# Antibody mutations at a loop-rich site on YjbR

How can an antibody grip a surface made mostly of loops, where prolines and other small residues leave little to hold but backbone and a few charged or polar side chains? This site on the YjbR protein from Lentzea posed that problem to an antibody Fv. All structures and binding effects described here came from computational prediction, with no laboratory measurement.

Target sequence: MTGTRKDDGRAPEWLHRLARERTRYEEQLGWPAWIVVGQRCLCMRTPGAVVVEQDVALRVVEAVPACGPALHRFDGNWVFLTSTAHVPEGNVRQGVTMLAWPVVELPDTEHSPRWAVAPAAHRPLPTAADVLAAIDLVRGAAAA

Starting Fv: VH: EVQLQESGPSLVKPSQTLSLTCSVTGDTFTLEYLSWIRKFPGNKLEYMGYISYSGSTDYHPSLKSRISITRDTSKNQHYLQLSSVTTEDTATYYCANTEFGYWGEGTLVTVSA VL: DIVLTQSPATLSVTPGDSVSLSCRASQSVDSYLHWYQQKSHESPRLLIKYARLKQSGIPSRFSGSGSGTDFTLSINSVETEDFGMYFCQQDKGKTYTFGGGTKLEIK

A model of the two together, with the target as the first chain:
Amino acid sequence: MTGTRKDDGRAPEWLHRLARERTRYEEQLGWPAWIVVGQRCLCMRTPGAVVVEQDVALRVVEAVPACGPALHRFDGNWVFLTSTAHVPEGNVRQGVTMLAWPVVELPDTEHSPRWAVAPAAHRPLPTAADVLAAIDLVRGAAAA
Amino acid sequence: EVQLQESGPSLVKPSQTLSLTCSVTGDTFTLEYLSWIRKFPGNKLEYMGYISYSGSTDYHPSLKSRISITRDTSKNQHYLQLSSVTTEDTATYYCANTEFGYWGEGTLVTVSA
Amino acid sequence: DIVLTQSPATLSVTPGDSVSLSCRASQSVDSYLHWYQQKSHESPRLLIKYARLKQSGIPSRFSGSGSGTDFTLSINSVETEDFGMYFCQQDKGKTYTFGGGTKLEIK
């Protein structure tokens, strides 16, 4: 995208904002994020993620509120961050996709409404198995 | 699978520094957090602190002035140092990864003159 | 610190009995409550995460329930291999804490 500022040598305001948010994530969570200038976004690599369709994700957090952190994605899916990289990638259940070492876009702040379940520095990420178990719990409970 | 194994001296004198090593073997480096936990005589468990993937640490407030948790990622080893020990620090010490429920076998450290 | 109080301290039972172990928190831990088993001469074994998520390889006779301050671990039809110590643990607060444990022993 073209720059909207006159060439006076100063960085654009959106870049300053992302740099402040990168600092907040690193200082408050210990998360090493980086800025992707061409995308105007803040990104982080995490060991794993489980992508879950919205209807299932909502039931998961109602049943297991501690299961997170999780991000809203604008396609309607939720992205649960996990500590597990050693998983088969891809669709493992209907509406459920597992990723190994994904790059995720972080919202501008850890308190953003884009966080469906907010992170906390002192709590480790759930495993992919934990997220799958929570999904099975809510789907199995409906069947029982 | 991941295996954790504690090692270090089983006897430490009062006022000295207790130093333990946790060796991590098995799958590639996947552990988000490595914690140290100790079990006192009488089966009381105490969480001591952790070190995260990024190297950030957090310690139990009662231990913060005496504890150091560090790591060497090239050796897959984590270290606990607890300074100025007393007989009240006698315990079985475990390293653990709580995300996956992996615990070492534990090592008994006795603090005695 | 969040204090976890486990009761009873000791349960003496016969194999085949069904039991419930209680864990009460001094303040709400939401669902950030986990259960461990520790048998003699073994390391703690994670049974349940987040109050109710049974871990892989844990027998179906184990289940967890509760939220907030009151939590229960249930064992339906105790087997001989189930005897040992059971601990609850919370990570809602920055300082993780454990309960004092319940000893499950043969009558």

Numbering is sequential along each chain and follows no antibody scheme. Each design was built on the baseline, the best design up to that point.

## 1. Light-chain S31→R

Light-chain S31, in CDR-L1, only grazed target P65 and A66. Incorporating S31→R was predicted to reduce affinity sharply. No reliable pose emerged, so the new contacts were unknown, but a long cation may have been too large for this spot.

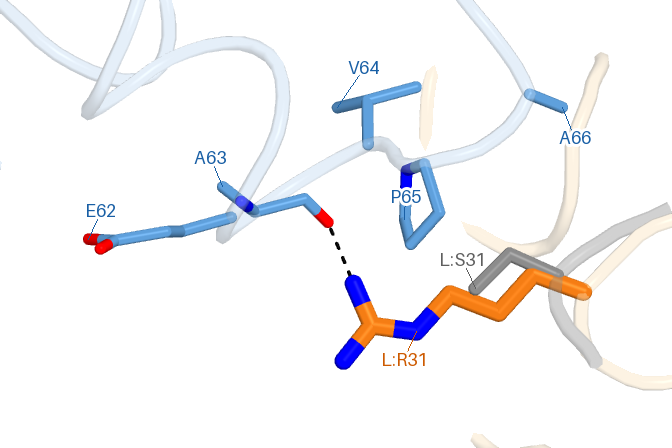
Light-chain S31→R beside target E62 through A66, with the old side chain gray, the new one orange and target residues blue. These views use one predicted model apiece and draw its polar contacts as dashes; the text follows the consensus of the predictions, so the two can differ.

## 2. Light-chain K92→W

Light-chain K92, in CDR-L3, hydrogen-bonded through its backbone to target H122 and R123. For K92→W, the computed result was a large loss of binding relative to the baseline. The complex could not be placed with confidence. Although those bonds did not involve the side chain, a bulky indole may have disturbed the loop that presented them.

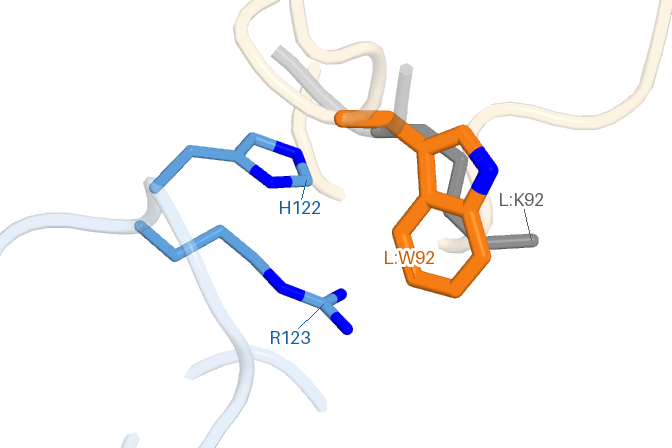
Light-chain K92→W with target H122 and R123.

## 3. Heavy-chain F100→V

Heavy-chain F100, in CDR-H3, rested against target S83 and T127. The binder bearing F100→V was predicted to stick far worse than the baseline. Its pose was uncertain; valine was possibly too short to cover the surface that the ring had reached.

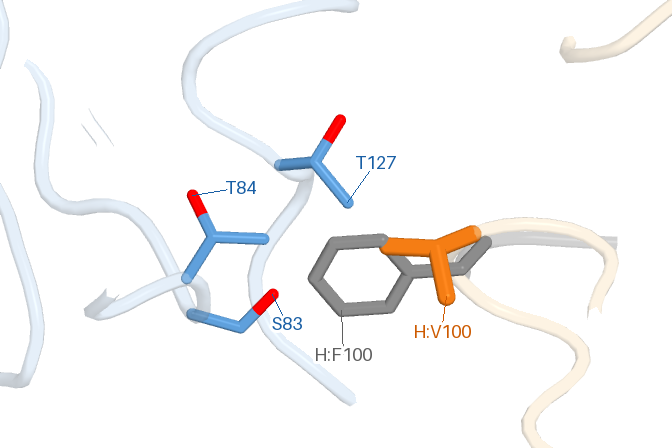
Heavy-chain F100→V with target S83, T84 and T127.

## 4. Heavy-chain F100→I

Isoleucine next replaced the same ring beside target S83 and T127. Carrying F100→I, the binder was expected to attach much less firmly. Again no dependable pose appeared, suggesting that a branched hydrophobic side chain could not stand in for a flat aromatic face.

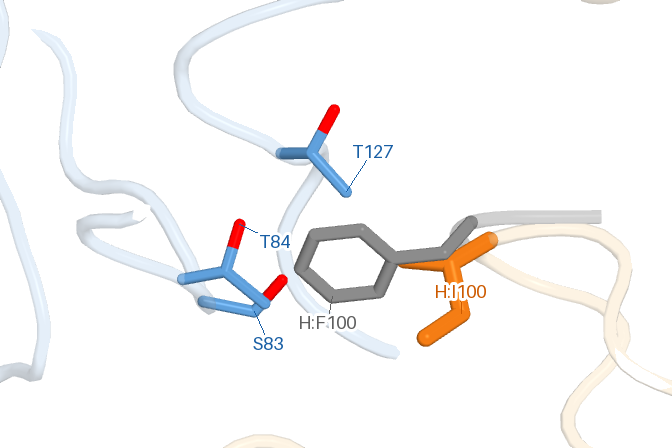
Heavy-chain F100→I near target S83, T84 and T127.

## 5. Heavy-chain F100→N

This mutation put a small amide where phenylalanine had met target S83 and T127. Next to the baseline, the variant was predicted to bind far worse. It had no convincing pose, although both target residues offered hydroxyls. All three replacements pointed to a need for the ring's size and shape.

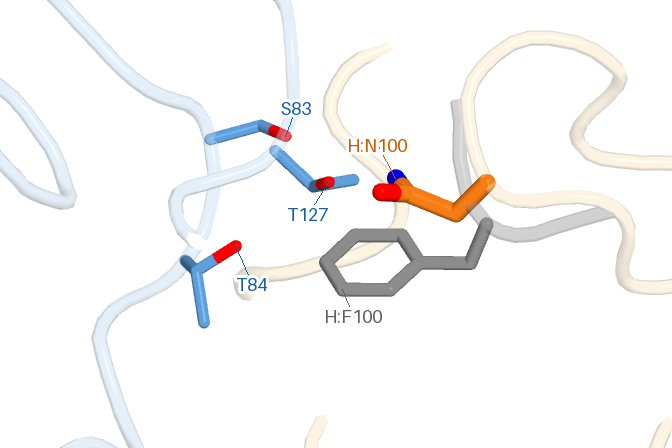
Heavy-chain F100→N laid onto the earlier design's pose, with target S83, T84 and T127.

## 6. Heavy-chain E99→Q

Heavy-chain E99, in CDR-H3, lay against target P124. E99→Q strengthened the predicted interaction. Glutamine kept the proline contact and added a hydrogen bond to the backbone of target L125. Its amide can donate a hydrogen bond, which a charged glutamate of similar size cannot, and this plausibly explained the gain. The mutation was carried forward in the baseline.

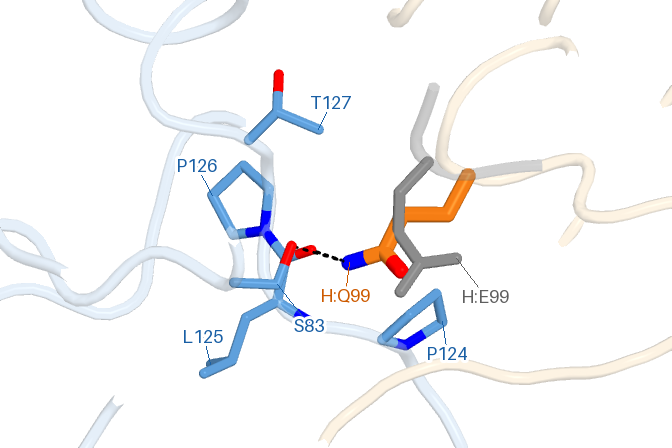
Heavy-chain E99→Q with target S83 and P124 through T127.

## 7. Light-chain S31→R

On the baseline containing heavy-chain Q99, light-chain S31 still brushed target P65 and A66. Incorporating S31→R here was predicted to cut affinity steeply. The pose was again unresolved, so the new bond in CDR-H3 apparently could not offset the arginine.

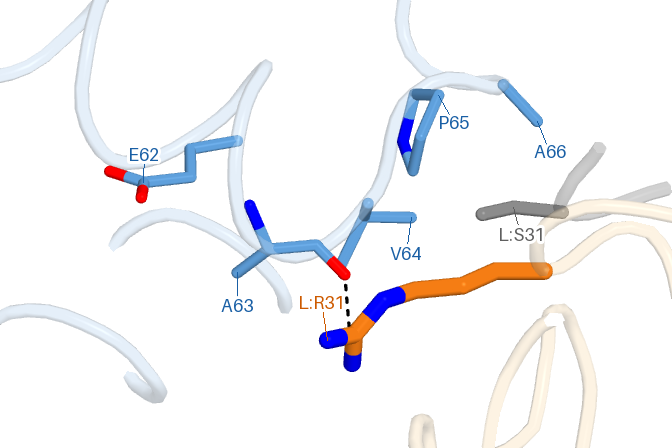
Light-chain S31→R alongside target E62 through A66.

## 8. Light-chain S31→I

Isoleucine took the place of the serine that skimmed target P65 and A66. The modelled result was a large loss of binding against the baseline, with no trustworthy pose. Because an uncharged residue also failed, bulk seemed a likelier cause than charge alone.

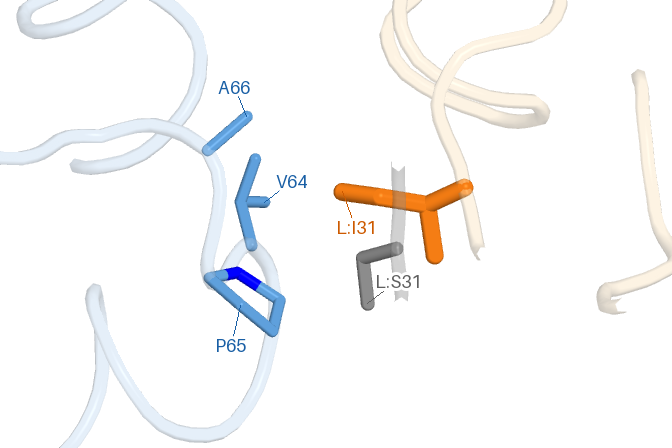
Light-chain S31→I with target V64, P65 and A66.

## 9. Heavy-chain Y50→F

Heavy-chain Y50, in CDR-H2, made only marginal contact with target H122 in this baseline. The binder bearing Y50→F was predicted to stick about as well as before. Phenylalanine packed against H122, but three heavy-chain contacts disappeared: L31 with target P47, Y33 with target H122, and the Y53 hydrogen bond to the target G30 backbone. The hydroxyl appeared dispensable, or the changes cancelled out. The baseline kept tyrosine.

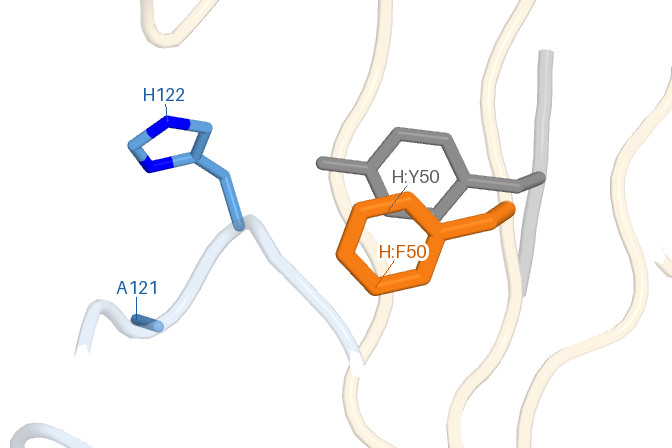
Heavy-chain Y50→F with target A121 and H122.

## 10. Heavy-chain Y33→K

Heavy-chain Y33, in CDR-H1, lay across target H122, R123 and P124. Carrying Y33→K, the binder was expected to attach far less firmly. Lysine only grazed H122 and P124, and heavy-chain Y53 lost its hydrogen bond and packing with target G30. A flexible chain probably covered this loop poorly, and its positive charge may have been unwelcome near R123.

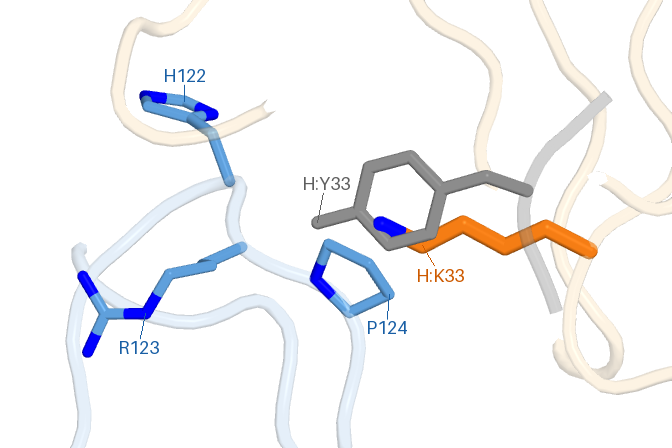
Heavy-chain Y33→K with target H122, R123 and P124.

## 11. Light-chain L53→K

Light-chain L53, in CDR-L2, nestled against target V64 and the helix residues D130 and A134. Next to the baseline, the L53→K variant bound far worse in the prediction. No reliable pose was found. Burying a charge on this largely nonpolar patch may have cost more than D130 could repay.

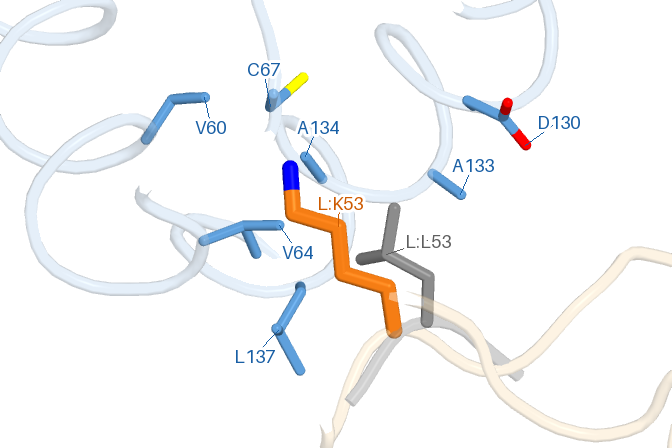
Light-chain L53→K laid onto the earlier design's pose, among target residues including V64, D130 and A134.

## 12. Light-chain L53→R

Arginine then replaced the leucine touching target V64, D130 and A134. L53→R greatly weakened the computed interaction and left the pose in doubt. Like lysine, arginine was probably too long and too polar for the patch.

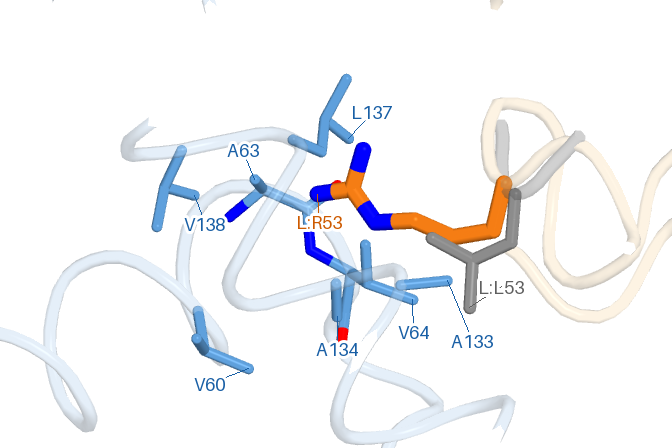
Light-chain L53→R laid onto the earlier design's pose, near target V64, A133, A134 and L137.

## 13. Light-chain L53→F

This mutation swapped the leucine beside target V64, D130 and A134 for an aromatic ring. Incorporating L53→F was predicted to lower affinity severely. With no confident placement, the cause could only be inferred: the patch seemed to require leucine's shape as well as its nonpolar character.

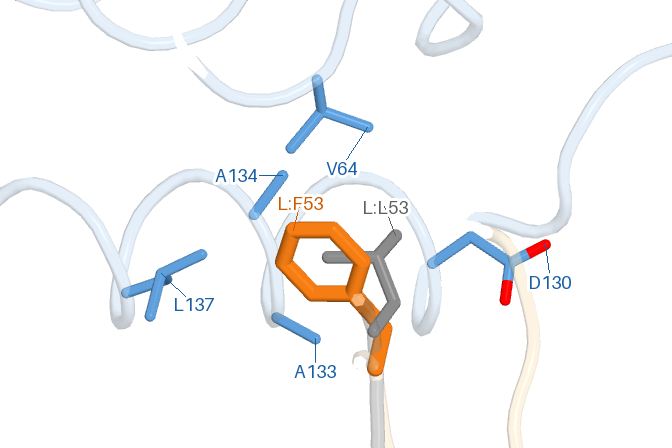
Light-chain L53→F with target V64, D130, A133, A134 and L137.

## 14. Light-chain S31→G

S31→G removed the side chain that lightly touched target P65 and A66. The predicted result was a gain in binding over the baseline.

Glycine itself merely grazed A66, but contacts shifted elsewhere. Light-chain D91 and G93 gained backbone hydrogen bonds to target H122, and D91 packed against target R123. Heavy-chain Y53 lost its bond and packing with target G30, and heavy-chain F100 left target S83. Glycine's small size or flexibility may have let the light chain settle closer, consistent with the losses for larger residues. The mutation joined the baseline.

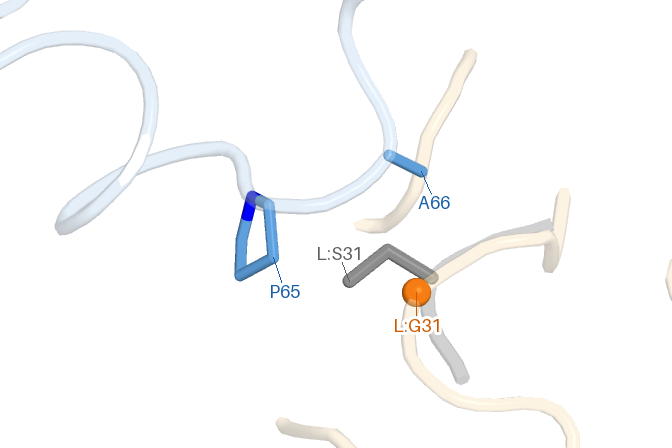
Light-chain S31→G with target P65 and A66.

## 15. Light-chain L53→Y

Light-chain L53 now contacted target A133 as well as V64, D130 and A134. The binder bearing L53→Y was predicted to stick much worse than the baseline, and it lacked a dependable pose. As with phenylalanine, a rigid ring probably crowded the helix.

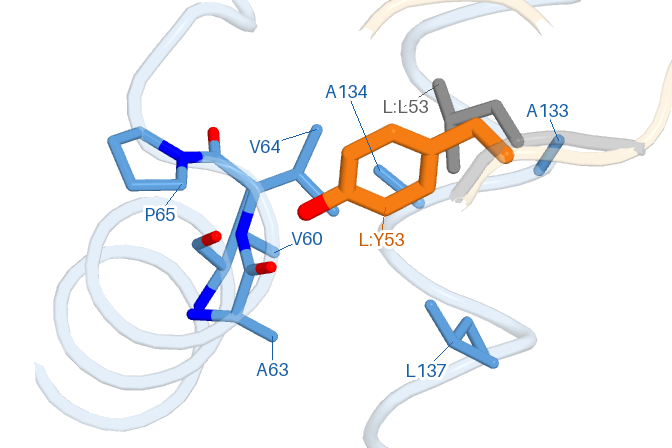
Light-chain L53→Y laid onto the earlier design's pose, near target V64, A133, A134 and L137.

## 16. Light-chain Y50→N

Light-chain Y50, in CDR-L2, spanned target V64, A66, P126 and D130. Carrying Y50→N, the binder was expected to attach about as firmly as the baseline. Asparagine retained only the A66 contact. Meanwhile heavy-chain Y50 gained a hydrogen bond to the target A121 backbone, and heavy-chain F100 lost contact with target T84. These contacts did not fully explain why shedding so much packing cost so little. The mutation was not kept.

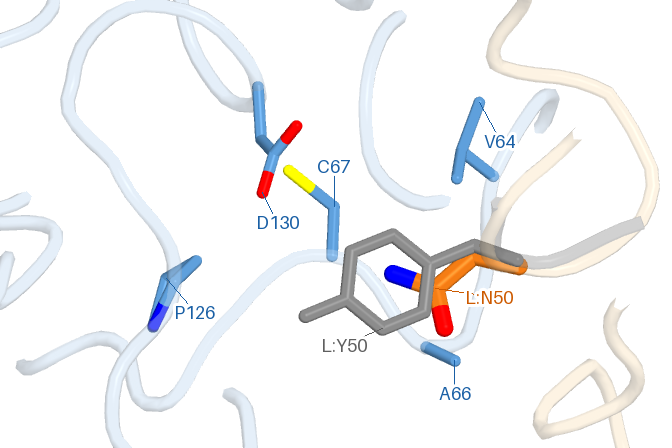
Light-chain Y50→N with target V64, A66, C67, P126 and D130.

## The final design

The best design combined heavy-chain E99→Q with light-chain S31→G. It was predicted to bind far better than the starting Fv, with a confidently modelled interface.

Final Fv: VH: EVQLQESGPSLVKPSQTLSLTCSVTGDTFTLEYLSWIRKFPGNKLEYMGYISYSGSTDYHPSLKSRISITRDTSKNQHYLQLSSVTTEDTATYYCANTQFGYWGEGTLVTVSA VL: DIVLTQSPATLSVTPGDSVSLSCRASQSVDGYLHWYQQKSHESPRLLIKYARLKQSGIPSRFSGSGSGTDFTLSINSVETEDFGMYFCQQDKGKTYTFGGGTKLEIK

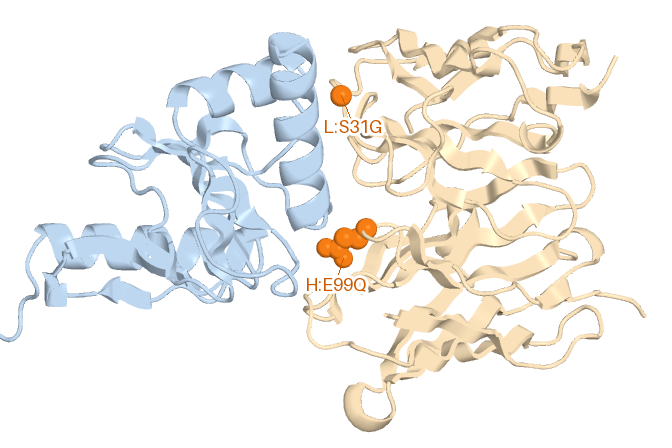
The final complex, with the target pale blue, the binder pale orange and the changes at heavy-chain E99→Q and light-chain S31→G as orange spheres.

## What this target wanted

The predictions favored a binder that gripped the target loop from A121 to T127 with hydrogen bonds and aromatic packing. On the heavy chain, that meant a neutral amide at position 99 for the target L125 backbone, with rings at Y33 and F100. Light-chain D91 through G93 supplied backbone bonds around target H122 and R123.

Elsewhere on the light chain, the predictions favored glycine at position 31 and leucine at position 53. The salt bridge from light-chain K49 to target D130 was present at both start and finish, but went untested. Heavy-chain Y50 tolerated phenylalanine and light-chain Y50 tolerated asparagine, neither with any gain.

The predictions disfavored bulk at light-chain 31, cations or aromatic rings at light-chain 53, tryptophan at light-chain 92, lysine at heavy-chain 33, and smaller nonaromatic residues at heavy-chain 100.